User: The target is a phosphohydrolase from Actinomycetes.

Target sequence: MTVLVEDPIVDAVLDRYAETIGESLTDYRNHLYRAMNYQLRLLGMTEAPPEIALAWATHDIGIWTAGTWDYLDPSVALAEQLAPEFGVTDIARVRSMVAEHHKLRTVEDLWVETFRLGDRIDAFRGLYVWTGLERSDVREVVEALPYGGFHGFLLRTAGRWTLKHPLRPMPMLRW

Starting minibinder: MRRKRRSELTYEDLVEELRELGLGPLAEAFNLIVYGQEPPPGVSKEEFIRATERAFVEFFREVFP

In silico complex, binder last:
Amino acid sequence: MTVLVEDPIVDAVLDRYAETIGESLTDYRNHLYRAMNYQLRLLGMTEAPPEIALAWATHDIGIWTAGTWDYLDPSVALAEQLAPEFGVTDIARVRSMVAEHHKLRTVEDLWVETFRLGDRIDAFRGLYVWTGLERSDVREVVEALPYGGFHGFLLRTAGRWTLKHPLRPMPMLRW
Amino acid sequence: MRRKRRSELTYEDLVEELRELGLGPLAEAFNLIVYGQEPPPGVSKEEFIRATERAFVEFFREVFP
Repeated sequence: MTVLVEDPIVDAVLDRYAETIGESLTDYRNHLYRAMNYQLRLLGMTEAPPEIALAWATHDIGIWTAGTWDYLDPSVALAEQLAPEFGVTDIARVRSMVAEHHKLRTVEDLWVETFRLGDRIDAFRGLYVWTGLERSDVREVVEALPYGGFHGFLLRTAGRWTLKHPLRPMPMLRW
Repeated sequence: MRRKRRSELTYEDLVEELRELGLGPLAEAFNLIVYGQEPPPGVSKEEFIRATERAFVEFFREVFP
């Protein structure tokens, strides 16, 4: 199966916020594209519907657009703001994919659950693969979309945040 | 405690290092992820926990050489 390395909605959003994301742009781009490929393969899709593309483009963007490790609400807000521009008709599903992608329990909606799983697979560098993916899927995706420094950036950000906010070390986690 | 060789690093070593750095609350959040998730069908809880621990160790080794 071909690895998707471009999508017009994702790239339009990233181009618009490129200066704000700054040095993290390439790493964030490759992260979301890896995770999107995992979701699409779990869904049996070869290209992203607008809802999926917009959700991936915005899912962590609040880290930079709002400057906070508590980034889910700002990320959802941006996704909702951009939805009319990109022909999104199911705004609620976009909201749910972004808002619930750090949930620790299974979510019932198929697009929301596969979104959550795709992000988790990439967060653990493909050491987790769920039903429907093989280790070869991860290998193909990573060869086309290399890691880089994204995971180190996240860990350093979590550490700095935790030193300032020890009662809420991972404010994006949902139970 | 002092650092083991990188190839011998365990998840417990990572948790202890985080606590020593004043990041105990972050280590507890990681423990919720490692020990609190349901395994997928056909995977024992013990096997799933070991895989998650390895994932954290590999994550740290690649990020903080």

Expert: Every structure and binding outcome here comes from computation rather than experiment.

User: What do L23T and A29W do to the binder?

Expert: They are predicted to destabilize the complex severely, leaving no reliable pose. In the starting design, loop residue L23 rests on target G159, T162 and L163, while A29 in helix 2 meets target P169 and M170. Threonine offers less hydrophobic surface and tryptophan may be too bulky, so either could be responsible. The starting design remains the current lead.

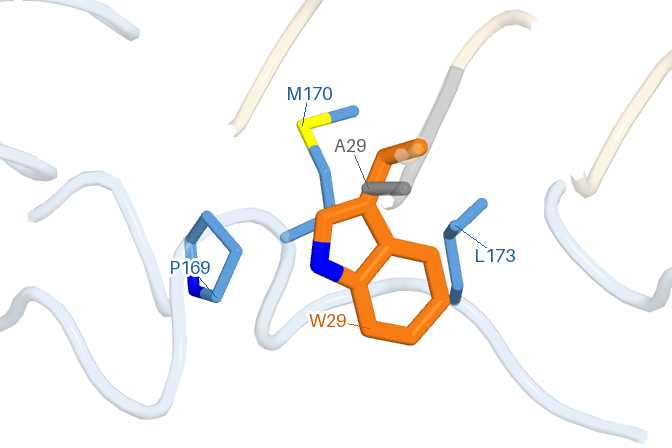
A29W near target P169, M170 and L173, with the old side chain gray, the new one orange and target residues blue. In every panel, a dashed line is a polar contact in that particular model; the text goes by what most predictions agree on, which may be fewer bonds.

User: How about L32W, T52F and V63L?

Expert: The variant is predicted to bind far worse, with no dependable placement, and is dropped. Binder L32 has no steady target contact. In helix 3, T52 hydrogen-bonds to target Y128, and V63 sits against target H151, G152 and L155. All three side chains grow, so crowding is plausible.

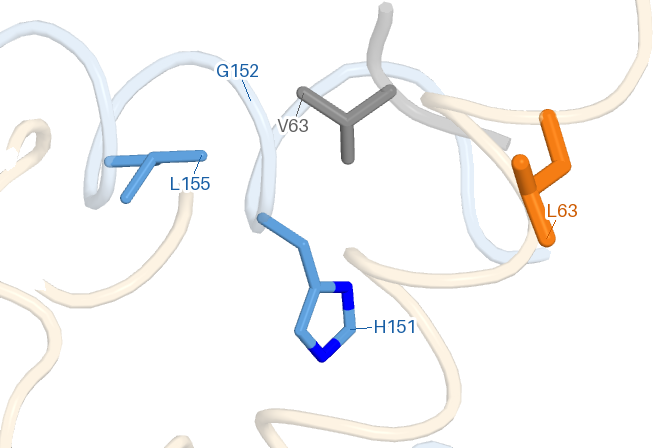
V63L, overlaid on the earlier pose, beside target H151, G152 and L155.

User: What if the step combines E38D, T52Q and F60L?

Expert: Predicted binding is essentially unchanged, so the current lead stays. In the binder's loop, D38 forms a salt bridge with target R105, where E38 had no steady partner. In helix 3, Q52 loses threonine's hold on target Y128, and L60 only grazes target L155, which phenylalanine lay against. The gain and losses may cancel.

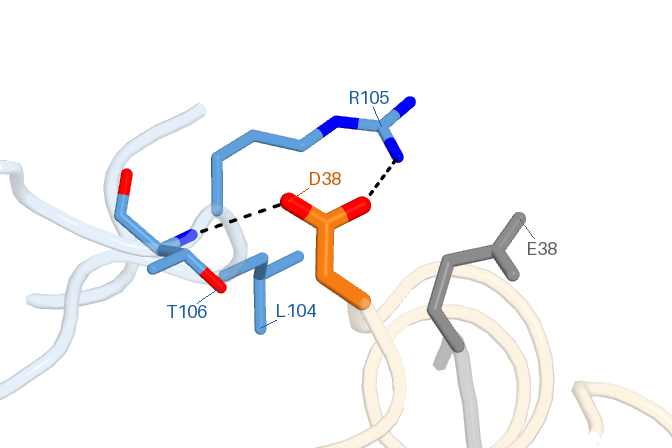
E38D beside target L104, R105 and T106.

User: And F60L with T52K?

Expert: This pair is expected to hurt and is not kept. Binder L60 again hardly reaches target L155. K52 trades the hydrogen bond to target Y128 for contact with F124, but brings a positive charge near target R120. Binder Q37 gains a hydrogen bond to the target's L104 backbone. Repulsion may explain the difference from the previous step, though D38's salt bridge is also absent.

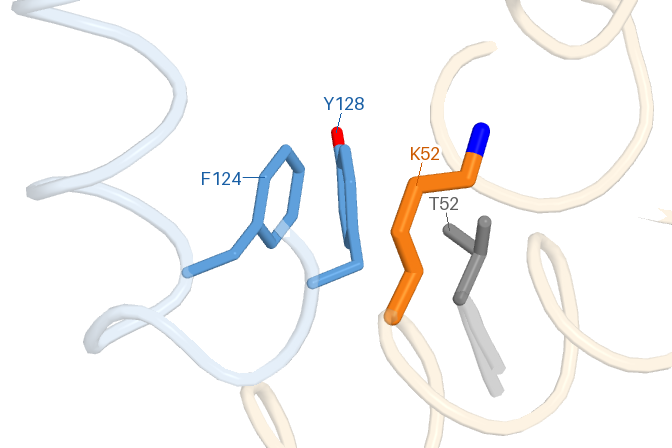
T52K with target F124 and Y128.

User: What happens with F30W, F48M and A55F?

Expert: Binding is predicted to stay about level, and the current lead stands. In helix 2, W30 keeps the contact with target L155. In helix 3, M48 still meets target Y128 and W130, while F55 keeps target F124 and exchanges Y128 for R125. Binder A51 also picks up target L127. These hydrophobic replacements seem tolerated together, without a net benefit.

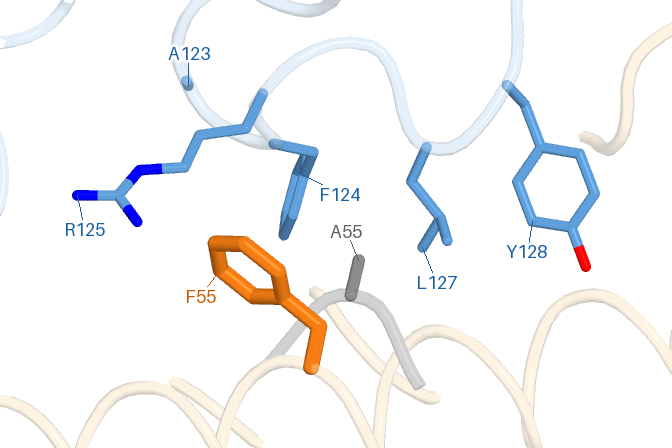
A55F among target A123, F124, R125, L127 and Y128.

User: What about F30H and F48I?

Expert: They are expected to hurt badly, and with no trustworthy pose, neither is kept. Histidine is more polar than binder F30, probably a poorer partner for target L155. Branched isoleucine may fit target Y128 and W130 less well than phenylalanine or flexible methionine. The two effects cannot be separated.

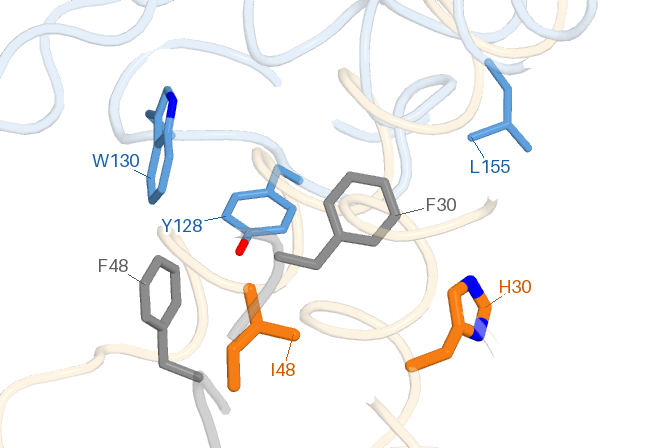
F48I and F30H, overlaid on the earlier pose, with target Y128, W130 and L155.

User: How do L26V and E62R fare?

Expert: The prediction is much worse binding and no settled pose, so both are discarded. Binder L26, in helix 2, reaches target A158, T162 and M170, which the shorter valine may struggle to do. E62, in helix 3, forms a salt bridge with target R125, and arginine would presumably turn that attraction into repulsion.

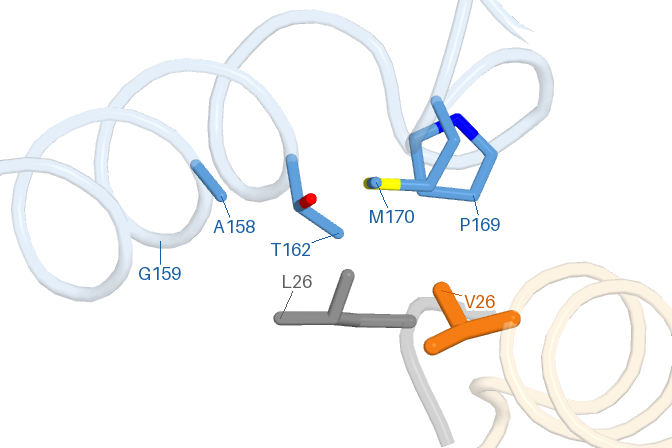
L26V near target A158, G159, T162, P169 and M170.

User: What comes of A55L and F59E, both in helix 3?

Expert: Together they are predicted to destabilize the complex, and the current lead stays. Binder L55 keeps target F124 but loses Y128. E59 forms a salt bridge with target R125, giving up phenylalanine's contacts with H151 and L155. Binder E62 loses its own bridge to R125 and F56 leaves target F124, although L32 gains target L104. The new charge seems to displace an existing interaction at the cost of hydrophobic packing.

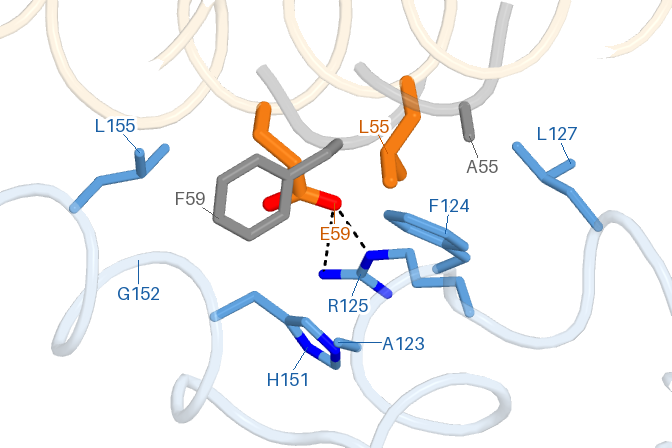
F59E and A55L with target F124, R125, H151 and L155.

User: And L26F with F59Y?

Expert: This variant is predicted to bind worse and is set aside. Binder F26 gains target L155 but loses M170. Y59 hydrogen-bonds to the target's A123 backbone and keeps H151 and L155, but leaves R125. Binder L23 also slips off target G159, while L32 gains target L104. The larger side chains may shift the fit more than a hydrogen bond can repay.

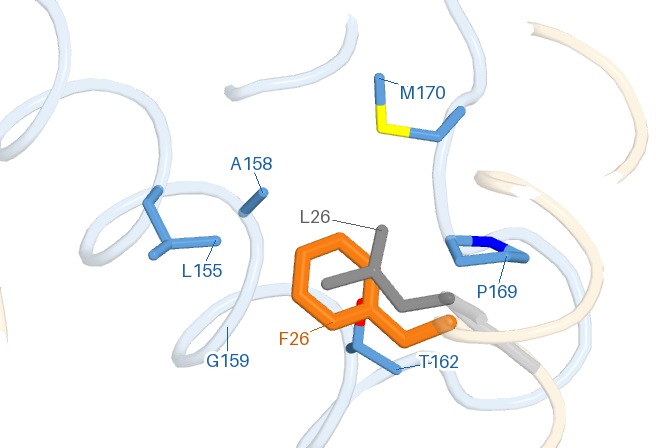
L26F beside target L155, A158, T162 and M170.

User: What is the effect of P40T, F48I and F59D?

Expert: They are predicted to destabilize the complex greatly, with no credible pose, and none carries forward. Binder loop residue P40 rests on target W130, and F48 on both Y128 and W130, so two mutations disturb one aromatic patch. Aspartate at 59 also puts a charge where phenylalanine covered target H151 and L155. Any of these could be costly.

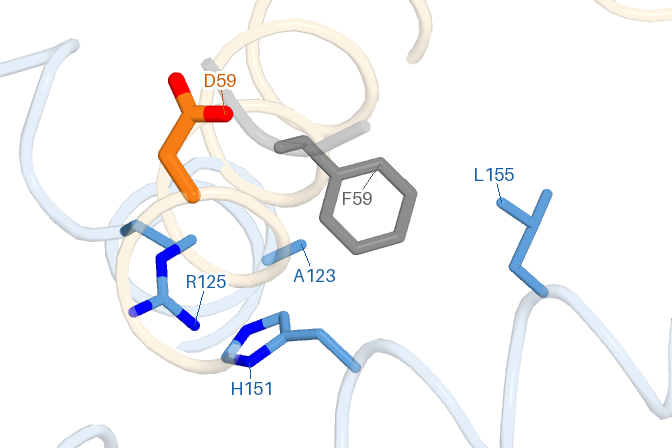
F59D, overlaid on the earlier pose, with target A123, R125, H151 and L155.

User: What do the loop mutations L23F and Q37E do?

Expert: They are predicted to stabilize the complex, and this variant becomes the current lead. Binder Q37 hydrogen-bonded to target R120 and Y128. E37 forms salt bridges with R116 and R120 and lies against target L104. Binder G36 gains a backbone hydrogen bond to target R105, and L32 and V43 reach target L104 and W130, respectively.

Binder F23 keeps target G159 and L163 but loses T162, while P25 leaves target P169 and L26 leaves target A158. Matching an acid to the arginines is an appealing explanation, but this step does not isolate it.

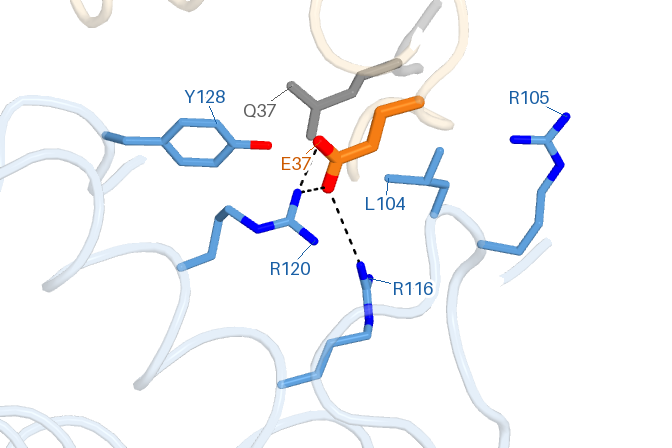
Q37E among target L104, R105, R116, R120 and Y128.

User: How does the current lead take F59W and F60N?

Expert: It is predicted to bind much worse, with no reliable pose, so both are rejected. Binder F59 and F60 both lie against target L155 in the current lead. Tryptophan may crowd the site by target R125 and H151, while polar asparagine is probably a poor match for leucine.

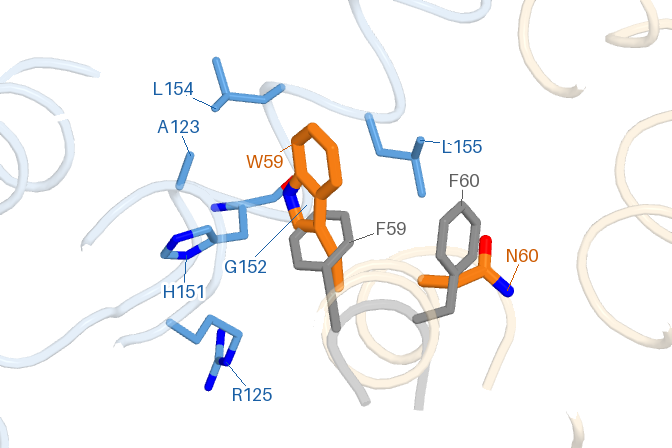
F59W and F60N near target R125, H151 and L155.

User: What about E20D with F23L?

Expert: The pair is expected to hurt, so E20 and F23 stay. Binder position 20, in helix 1, has no steady target contact with either acid. L23 regains target T162 and L26 regains target A158, while binder A51 loses target W130. These contacts do not readily explain the decline. Phenylalanine may suit position 23 better, or aspartate may weaken the helix.

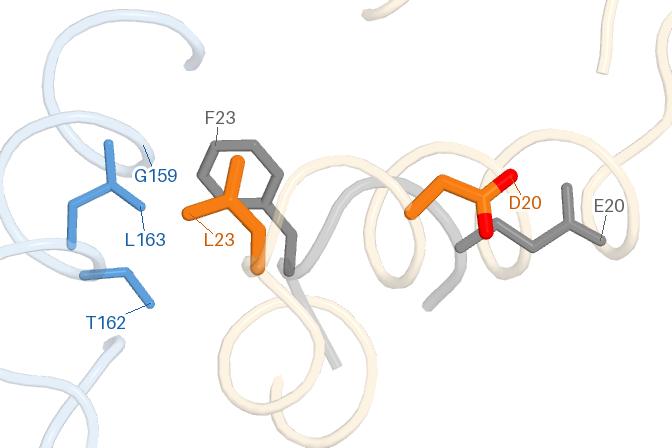
F23L and E20D, with target G159, T162 and L163.

User: And A29G, I33L and F59V together?

Expert: They are expected to help, and all three join the current lead. In helix 2, G29 only brushes target P169 and M170, and L33 loosens isoleucine's contact with target L173. In helix 3, V59 keeps target R125 and H151 and swaps L155 for F124.

Elsewhere, binder F30 gains target L155, L26 regains target A158, and E38 forms a salt bridge with target R105. Contacts lapse between binder F23 and target G159, L26 and target M170, and L32 and target L104. The trimmed side chains may let the binder settle differently, but no single mutation can take the credit.

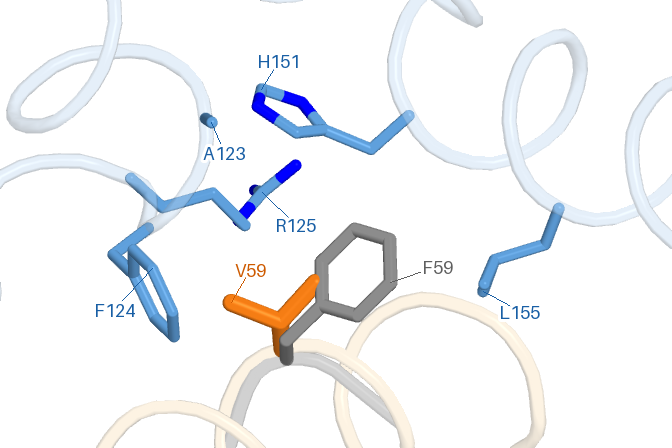
F59V among target A123, F124, R125, H151 and L155.

User: What follows from E37I and V59Y?

Expert: Far worse binding is predicted, and neither is adopted. Binder I37 touches target R120 but cannot make glutamate's salt bridges or its hydrogen bond to target Y128. Binder G36 and E38 also lose their polar links to target R105. Y59 hydrogen-bonds to the target's H151 backbone and reaches L155, but leaves F124 and R125. Binder F30 and L33 gain target M170 and L173, respectively, which apparently cannot make up for the losses.

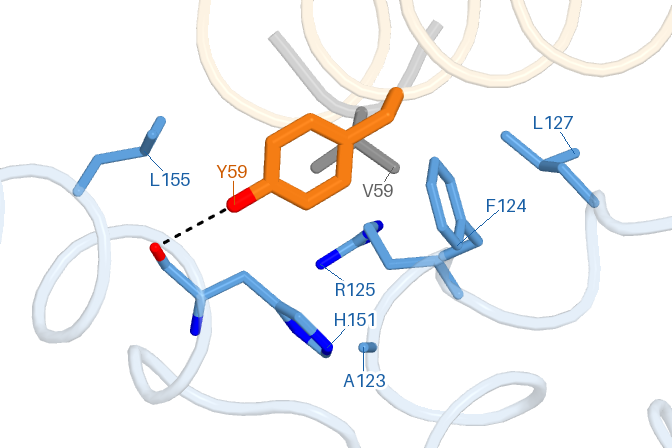
V59Y with target F124, R125, H151 and L155.

User: How about P25V and L26N in helix 2?

Expert: These are predicted to destabilize the complex sharply, leaving its pose uncertain, and are dropped. Binder P25 rests on target P166, and L26 on target A158 and T162. Asparagine would put a polar group into that packing, and losing proline may alter the start of the helix.

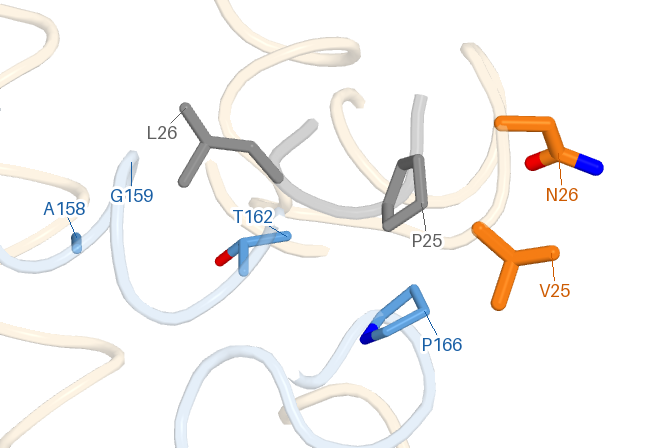
L26N and P25V, overlaid on the earlier pose, near target A158, G159, T162 and P166.

User: What do F23L, E38D and V59F do?

Expert: They are expected to hurt greatly, so the current lead stays. Binder L23 adds target G159 and T162, and L33 gains target L173. D38 keeps the salt bridge with target R105 but loses the backbone hydrogen bond to L104. F59 keeps target F124 and H151 and trades R125 for A123. The contacts alone hardly explain so large a drop, though restored bulk at 59 may disturb the fit.

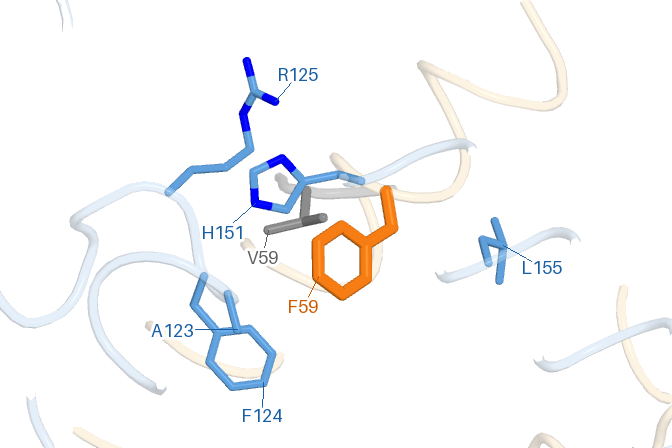
V59F beside target A123, F124, R125, H151 and L155.

User: Which design is best overall, and what does this target want?

Expert: The best carries L23F, A29G, I33L, Q37E and F59V, and is predicted to bind far better than the starting design, with a confidently modelled interface.

Final sequence: MRRKRRSELTYEDLVEELRELGFGPLAEGFNLLVYGEEPPPGVSKEEFIRATERAFVEVFREVFP

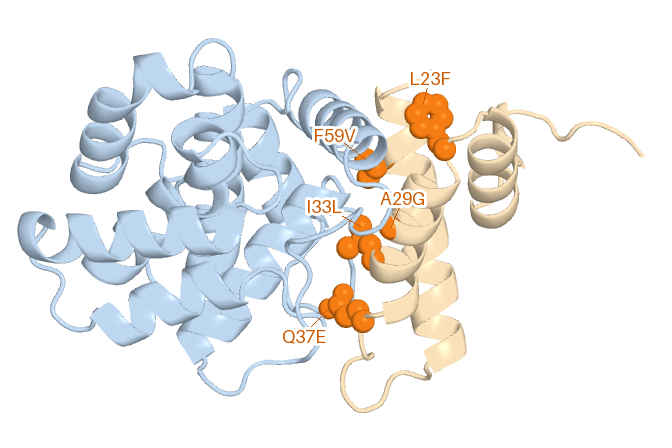
The whole final complex, with the target pale blue, the binder pale orange and side chains that differ from the start as orange spheres.

The predictions favor acids facing the target's arginines: binder E37 at R116 and R120, E38 at R105, and E62 at R125. They also favor broad hydrophobic coverage. Binder F23, P25 and L26 cover the target's stretch from A158 to P166, while F30, F60, V63 and F64 gather around target L155. Binder V43, F48 and A51 meet target W130, and T52, A55, F56 and V59 meet target F124. Compact valine appears to suit position 59, at least alongside G29 and L33.

Because mutations come in groups, the cautions are inferences. The predictions argue against positive charges at binder positions 52 and 62, removing the acid at 37, polar residues at 26, 30 and 60, isoleucine at 48, and acids, tyrosine or tryptophan at 59.